# Substitutions in a nanobody against a pteridine pyrophosphokinase

The target is 2-amino-4-hydroxy-6-hydroxymethyldihydropteridine pyrophosphokinase from unclassified Acidobacteriota.

Target sequence: MFHTFTMRIFLALGSNLEKREGYLQSGIRGLANLGIDIVRCASLYSTEPRDVLDQPRFINTAVEAATVLSPDELLSACLEVEKENQRTRHATKGPRTLDIDIIFYGNQIVQTGRLIIPHPRFAARRFVLVPLAEIAPQFIDPVSGKTIATLLERCPDRGDVRLAGTLQQFS

Starting nanobody, numbered sequentially along the chain: QLQLVESGGGLVQAGGSMRLSCAASRNIIRYPVGWHRQAPGKQRELVAKIYKSASTYADSVKGRFTISRDNTKNTVYLQMNSLKVEDTAVYYCAAGEVFSVEDYWGQGTQVTVSS

Modelled complex:
């Protein structure tokens, strides 16, 4: 049995509020402050909301990272970062400013009452697959046995996903 | 070329405390570091890991053991409290590159917990 020091993980991040690039940047910094080593960050991608025209477009990205955290500890870290972004924005309930989803945790398949990895719907979402394919096209989904590039080619989602920029320097 | 040297082991009574040290020959902050232990007749098992500001523990030691790092001394510590006889083992410090298997091991230090 191989013992790796860190686990290779992939996270999807998204925001649909004004200054949404700022929330993504804050989210990535928050993950790093909790000891999640950001190895690569994809470009920013703009997606149209499904609702009425007056909602801001979503901005999505993905990160590859290294962590010593277990899946449950990683989930807790992601929730903490989301909470910190919502706290600084509102004193009361408000719309989500930042979503962080765990897509992969190495080649492990995790199914608990709190957590399903790989994320159960990632392969049907172009806004997840496009940024993942930018940074890790050859990574193999442990459930399907297919590469991310192949999953994107076969993805049934026809949603518009357009390159929108990059985050300011982050390493 | 990273070299690791453990120290701090020895004999301690059950319920006692002990701190192990792992001194590194190079900047330790760049490496994920783990403590492992091997009791007689058993397989080596992970005890704790640290990388950046994150750490994690085996269930058998949670709440009793703490891994920490002093970057100014290039040293990783394992503080062991509320020691039990079943904690008796040779303790190894290990490190490696990110996403690698463990490549660098210390020589080990014996911890013996007496009843």

All structures and binding effects here are computed rather than measured, and may be mistaken.

1. Does E102W improve the nanobody's fit to the target? Prediction: No, binding worsens greatly, and the starting design remains the current lead. Binder E102, in CDR3, only grazes target H3. With tryptophan there, the binder cannot be placed reliably on the target. The large ring may be hard to accommodate, but so light an original contact explains little.

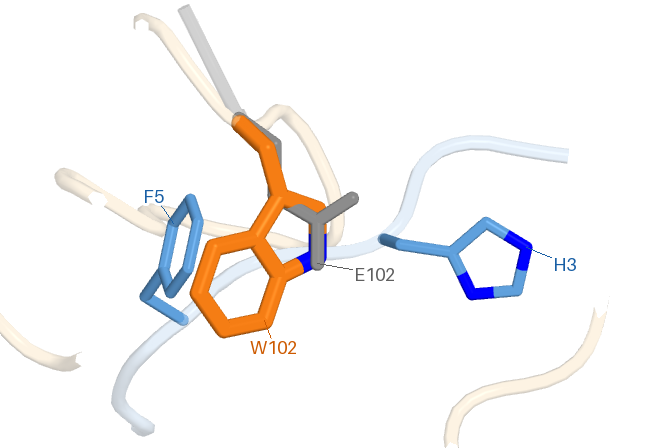
E102W overlaid on the earlier pose near target H3 and F5, with the old side chain gray, the new one orange and target residues blue. In every panel, a dashed line is a polar contact in that particular model; the description keeps to bonds found in a majority of the models.

2. What is the impact of G96L on binding strength? Prediction: Binding strength decreases sharply. Binder G96, in CDR3, lies just within reach of target F5, and the leucine mutant has no dependable binding mode. A long, branched side chain probably needs more room than this spot offers.

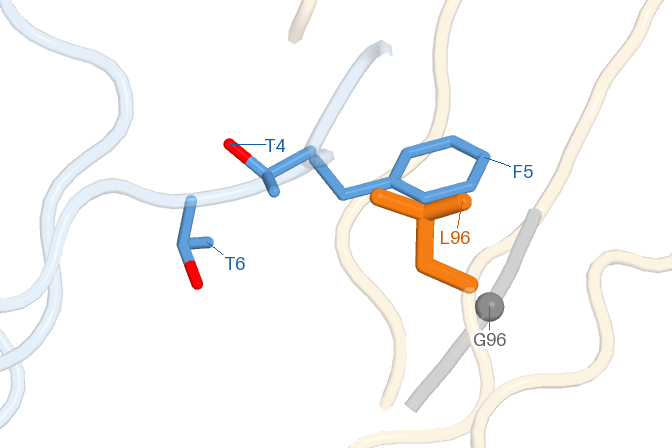
G96L overlaid on the earlier pose, beside target T4, F5 and T6.

3. How does S53G/S55K affect recognition of the target? Prediction: Recognition suffers. In CDR2, binder S53 hydrogen-bonds to the backbone of target N33 and G35, whereas glycine makes no lasting contact. Binder position 55 skims target V68, L69 and E73 as either serine or lysine. The missing hydroxyl at 53 is a plausible cause, though the lysine may contribute.

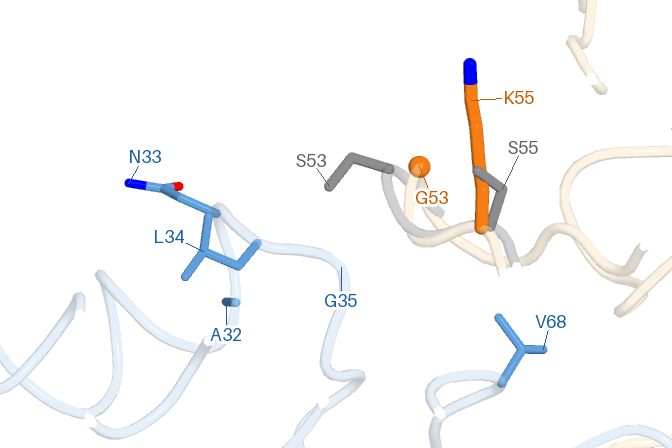
S53G/S55K with target N33, G35 and V68.

4. What happens to binding when the nanobody carries S53H/V101Y? Prediction: Binding probably deteriorates severely. In the current lead, S53 bonds to the target backbone and V101, in CDR3, rests against target F2. The mutant's placement is uncertain. Both new side chains are larger rings, and either could crowd the interface.

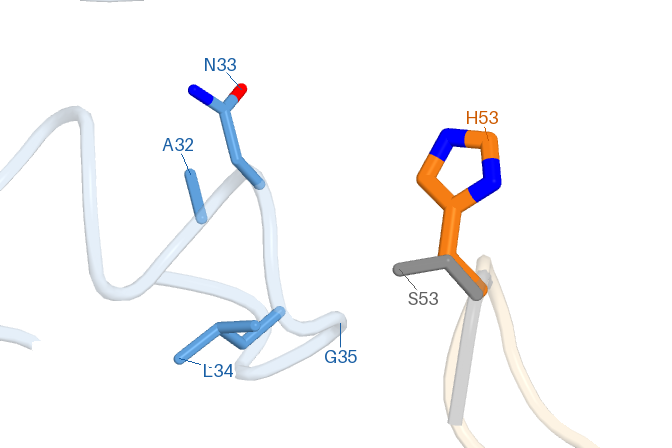
S53H beside target A32, N33, L34 and G35.

5. Does S55G improve complementarity at the interface? Prediction: No, binding becomes much worse. Binder S55 only brushes target V68, L69 and E73, yet the mutant finds no convincing bound arrangement. These contacts do not explain the loss, although glycine might make CDR2 too flexible.

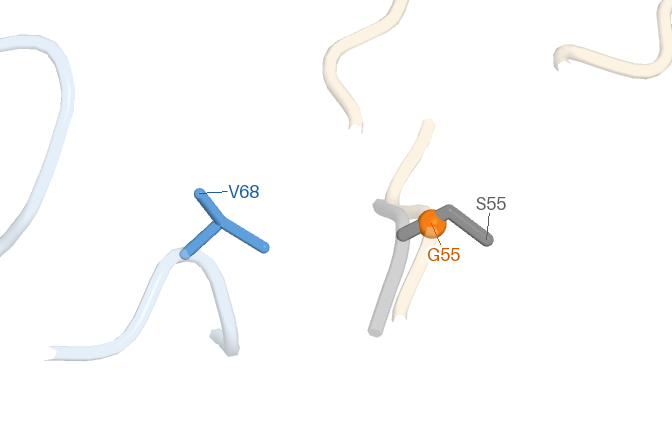
S55G overlaid on the earlier pose, near target V68.

6. How does D103F change binding strength? Prediction: Binding strength increases, and this mutant becomes the current lead. Binder D103, in CDR3, hardly reaches target F5, while phenylalanine lies against target H3, T4 and F5. An aromatic ring likely suits this loop better than a short, charged side chain because it can cover nonpolar surface.

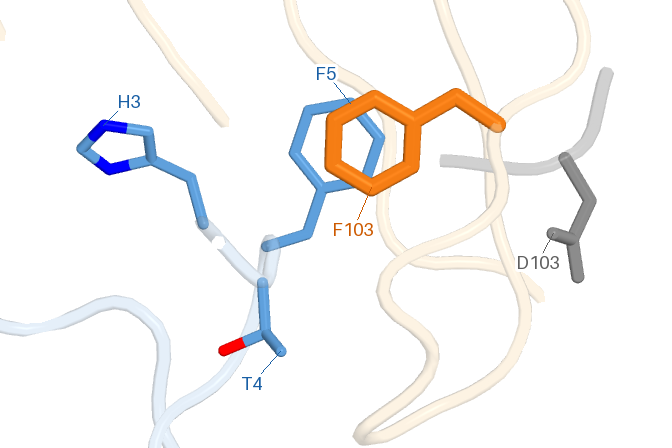
D103F with target H3, T4 and F5.

7. What effect does A94R have on recognition? Prediction: Recognition suffers badly. Binder A94, at the start of CDR3, sits against target F5, and the arginine mutant cannot be positioned with confidence. A methyl group seems suited to this close, nonpolar contact, where arginine would have to fit both its length and its charge.

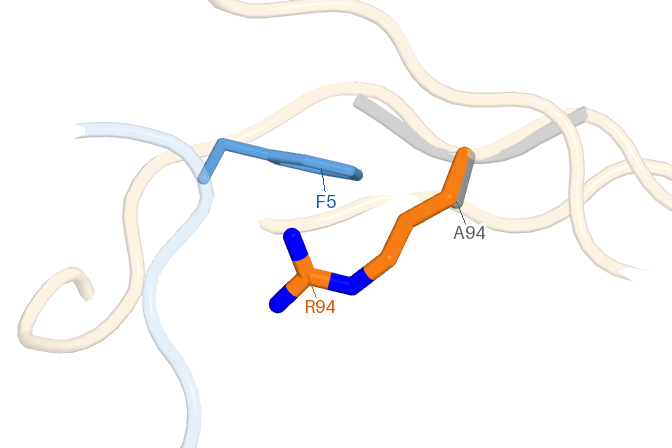
A94R overlaid on the earlier pose, beside target F5.

8. What happens to binding with T56N/V101T? Prediction: Binding probably improves, and both substitutions join D103F in the current lead. In CDR2, N56 keeps the hydrogen bond that threonine makes to target E73. Binder position 101 trades packing against target F2 for a light touch on H3 and T4. Elsewhere, binder framework residue L46 gains contact with target F5, and binder Y51 loses contact with target V68. The interface may settle differently, but neither substitution can be credited alone.

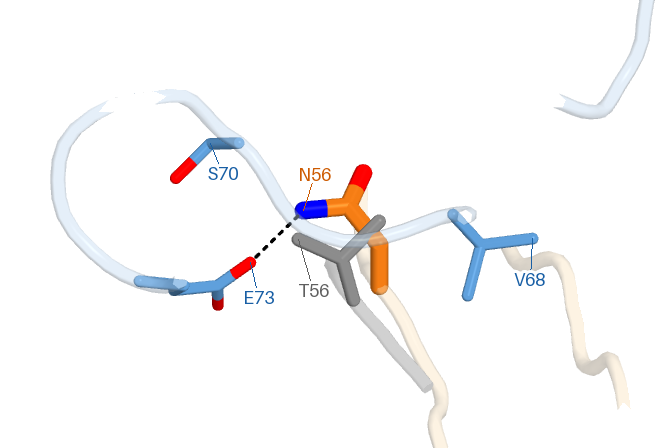
T56N with target V68, S70 and E73.

9. Does P32A give a better fit to the target? Prediction: No, binding is about the same, so the current lead keeps proline. In CDR1, P32 contacts target F5 and T6. Alanine retains only the F5 contact, while binder Y51 regains target V68. Either the lost contact matters little or the two changes offset each other.

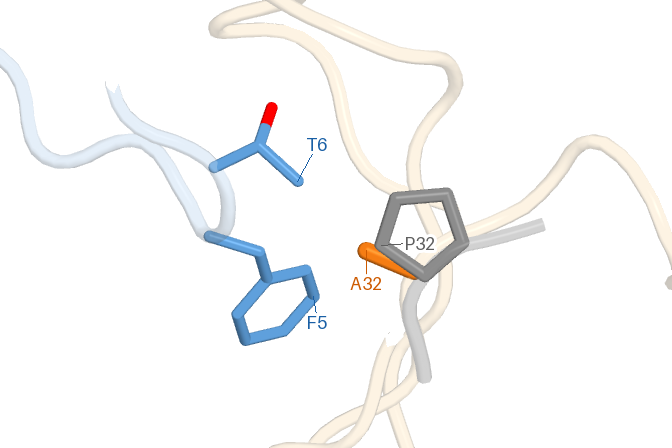
P32A beside target F5 and T6.

10. What does F99S do to binding strength? Prediction: Binding strength falls steeply. Binder F99, in CDR3, hydrogen-bonds through its backbone to target T6 and packs against the target's strand residues M7, R8, V39 and A66. With serine, no reliable complex emerges. A small polar side chain presumably cannot replace the ring's broad contact.

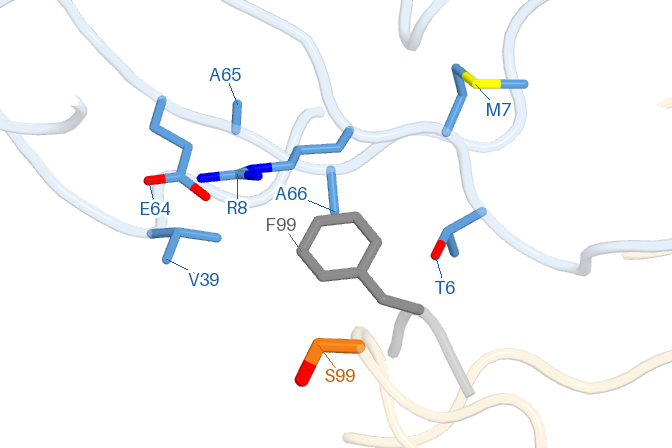
F99S with target T6, M7, R8, V39 and A66.

11. How well does the binder recognise the target with S53T/F99H? Prediction: Recognition looks essentially the same, and the current lead stands. Binder T53 keeps a hydroxyl and the bonds to the backbone of target N33 and G35. Binder H99 keeps the backbone bond to target T6, adds another hydrogen bond to it, and packs against T6, M7, R8 and A66, though no longer V39. Binder Y51 regains target V68. Each replacement appears to preserve the useful feature, a hydroxyl or a flat ring.

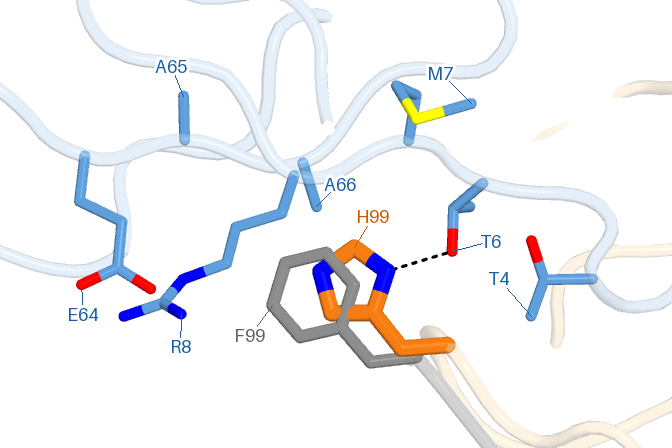
F99H with target T6, M7, R8 and A66.

12. What becomes of binding with S55K/F99M? Prediction: Binding probably deteriorates. Binder K55, like serine, only skims the target. Binder M99 retains the backbone bond to target T6 and contacts T6, M7, R8 and A66, but loses V39, while binder Y51 regains target V68. The histidine mutant also loses V39 without an overall penalty, so that loss is a poor explanation. Methionine's flexibility or the lysine could be responsible.

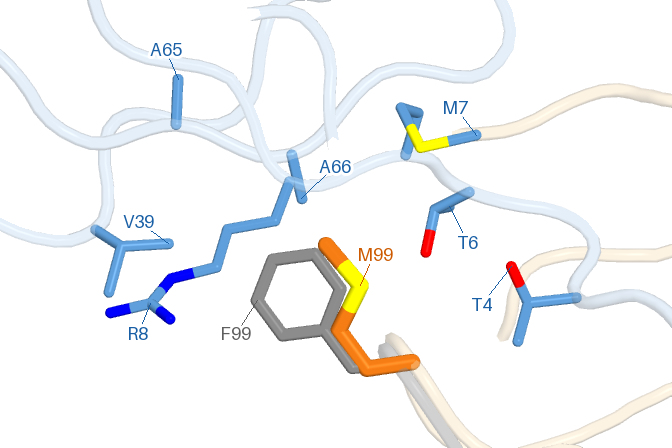
F99M with target T6, M7, R8, V39 and A66.

13. Does Y51F/S53D improve complementarity? Prediction: No, binding worsens. In CDR2, F51 still rests on target T6 and D37 but lacks tyrosine's hydrogen bond to D37. Binder D53 loses serine's bonds to the backbone of target N33 and G35. A new salt bridge between binder K52 and target D37 apparently fails to compensate, and the cost cannot be divided between the substitutions.

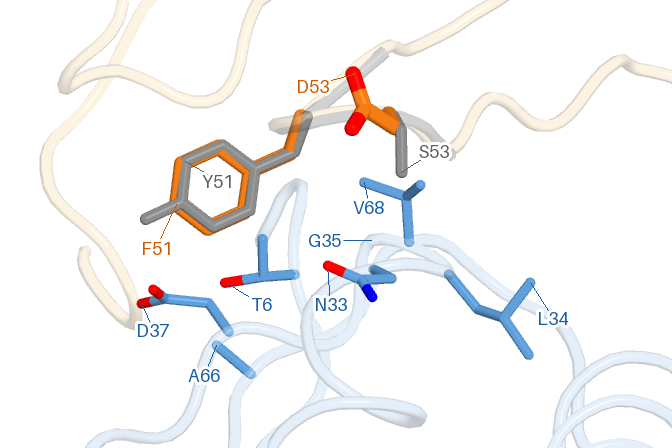
Y51F/S53D with target T6, N33, G35 and D37.

14. What is the impact of S53F/S100E on binding strength? Prediction: Binding strength decreases greatly. Binder F53 leans on target G35 without serine's hydrogen bonds. In CDR3, S100 grazes target H3 and T4, whereas glutamate holds no steady contact. The lost bonds may again matter, though the added bulk or charge could also hurt.

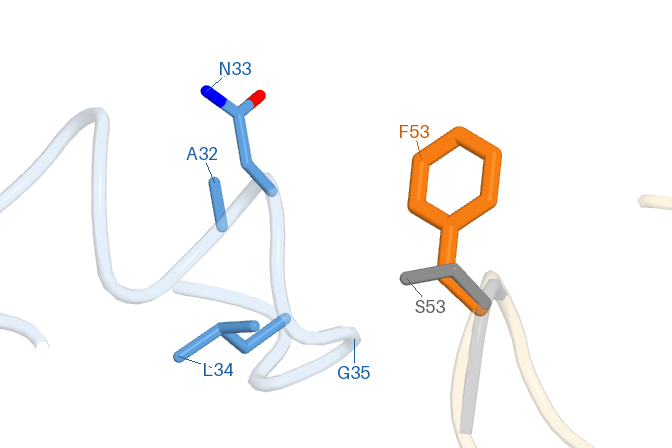
S53F beside target A32, N33, L34 and G35.

15. How does S53G/F103Y affect recognition? Prediction: Recognition suffers heavily. Binder G53 gives up the bonds to target N33 and G35. Binder Y103 keeps packing against target H3 and F5 and adds hydrogen bonds to the backbone of H3 and T4. Those bonds do not rescue the pair, but tyrosine's own effect remains unknown.

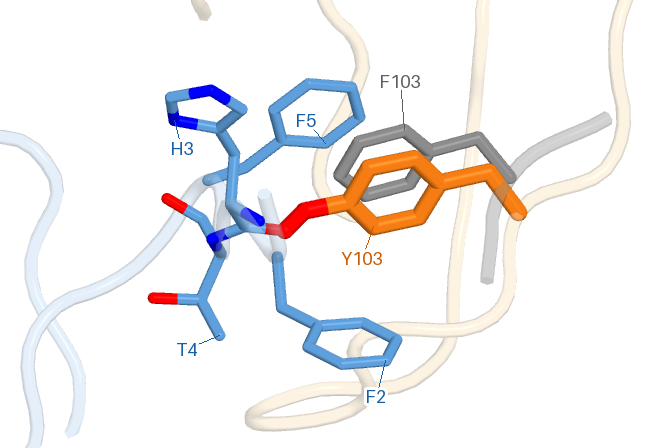
F103Y with target F2, H3, T4 and F5.

16. What happens to binding when the nanobody carries A54G? Prediction: Binding probably deteriorates sharply. Binder A54, in CDR2, nestles against target G35 and L69, and the glycine mutant has no well-defined placement. Removing the methyl group may both leave a gap and loosen the loop.

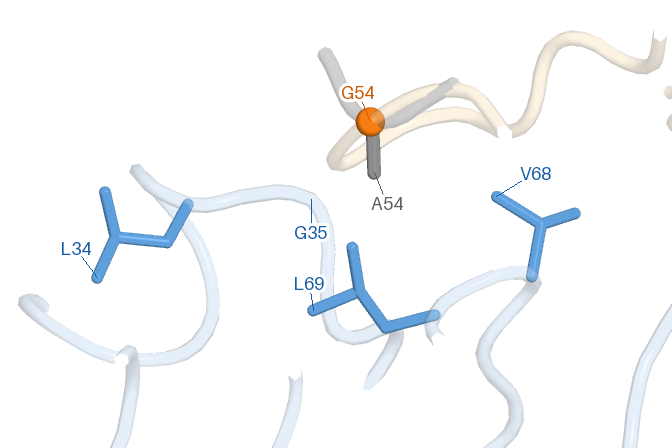
A54G overlaid on the earlier pose, near target L34, G35, V68 and L69.

17. Does K49V/I50T improve the fit at the interface? Prediction: No, binding worsens. In CDR2, V49 still contacts target F5 and V68 but loses lysine's hydrogen bond to the F5 backbone. Binder position 50 loses its faint touch on target V68. Binder N56 shifts from target E73 to V68, bonding to its backbone and packing against it, and binder F99 loses target M7. The missing lysine bond may matter, but either substitution could drive these shifts.

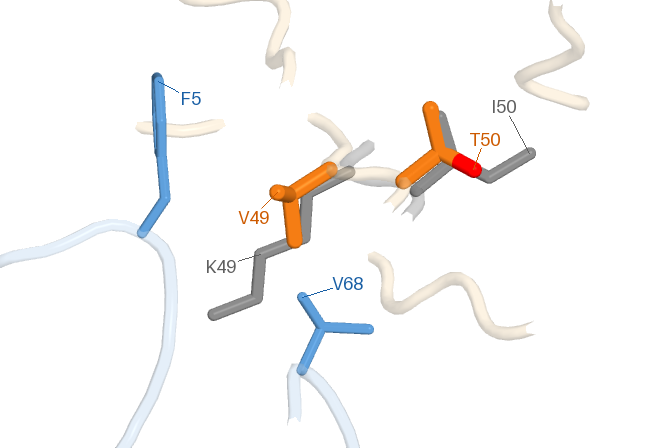
K49V/I50T with target F5 and V68.

18. How does G96A change binding strength? Prediction: Binding strength increases, and this mutant becomes the current lead. Where glycine scarcely reaches target F5, alanine packs against it. Together with the leucine result, this suggests a small gap that a methyl group fills and a larger side chain overfills.

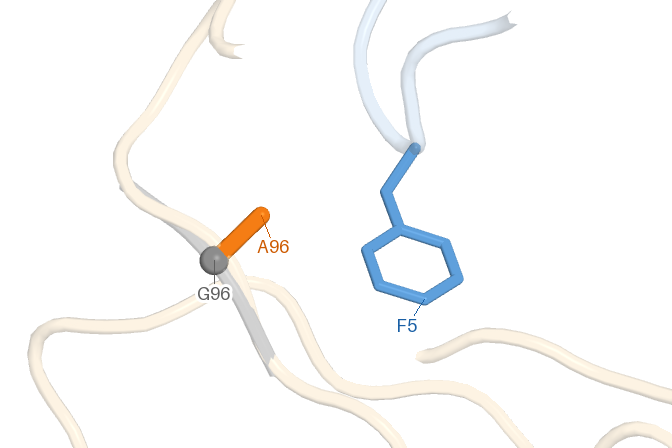
G96A beside target F5.

The best design overall carries T56N/G96A/V101T/D103F. It is predicted to bind far better than the starting nanobody, with a confidently modelled interface.

Final sequence: QLQLVESGGGLVQAGGSMRLSCAASRNIIRYPVGWHRQAPGKQRELVAKIYKSASNYADSVKGRFTISRDNTKNTVYLQMNSLKVEDTAVYYCAAAEVFSTEFYWGQGTQVTVSS

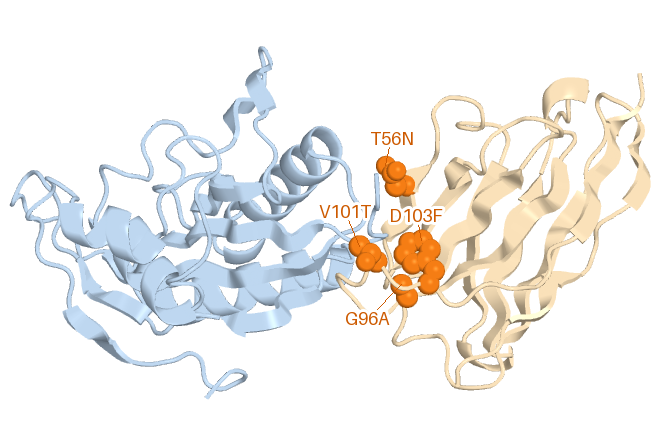
The whole final complex, with the target pale blue, the binder pale orange and the side chains that differ from the start as orange spheres.

The predictions favor a binder that surrounds target F5 with closely fitting side chains. Binder P32, H36, L46, K49, A94, A96 and F103 all contact it. Alanine suits positions 94 and 96, phenylalanine does better than aspartate at 103, and position 32 accepts proline or alanine. Against the target's strands, binder position 99 appears to need a flat ring, with histidine tolerated alongside S53T.

In CDR2, the favored designs keep hydrogen-bonding side chains: K49 for the target F5 backbone, Y51 for target D37, serine or threonine at 53 for the backbone of target N33 and G35, and asparagine or threonine at 56 for target E73. These preferences are inferred from paired substitutions and so are less certain. Binder A54 adds a small nonpolar contact with target G35 and L69.

The predictions argue against arginine at binder position 94, leucine at 96, serine at 99, tryptophan at 102, glycine at 54 or 55, and combinations that remove the hydroxyl at 53.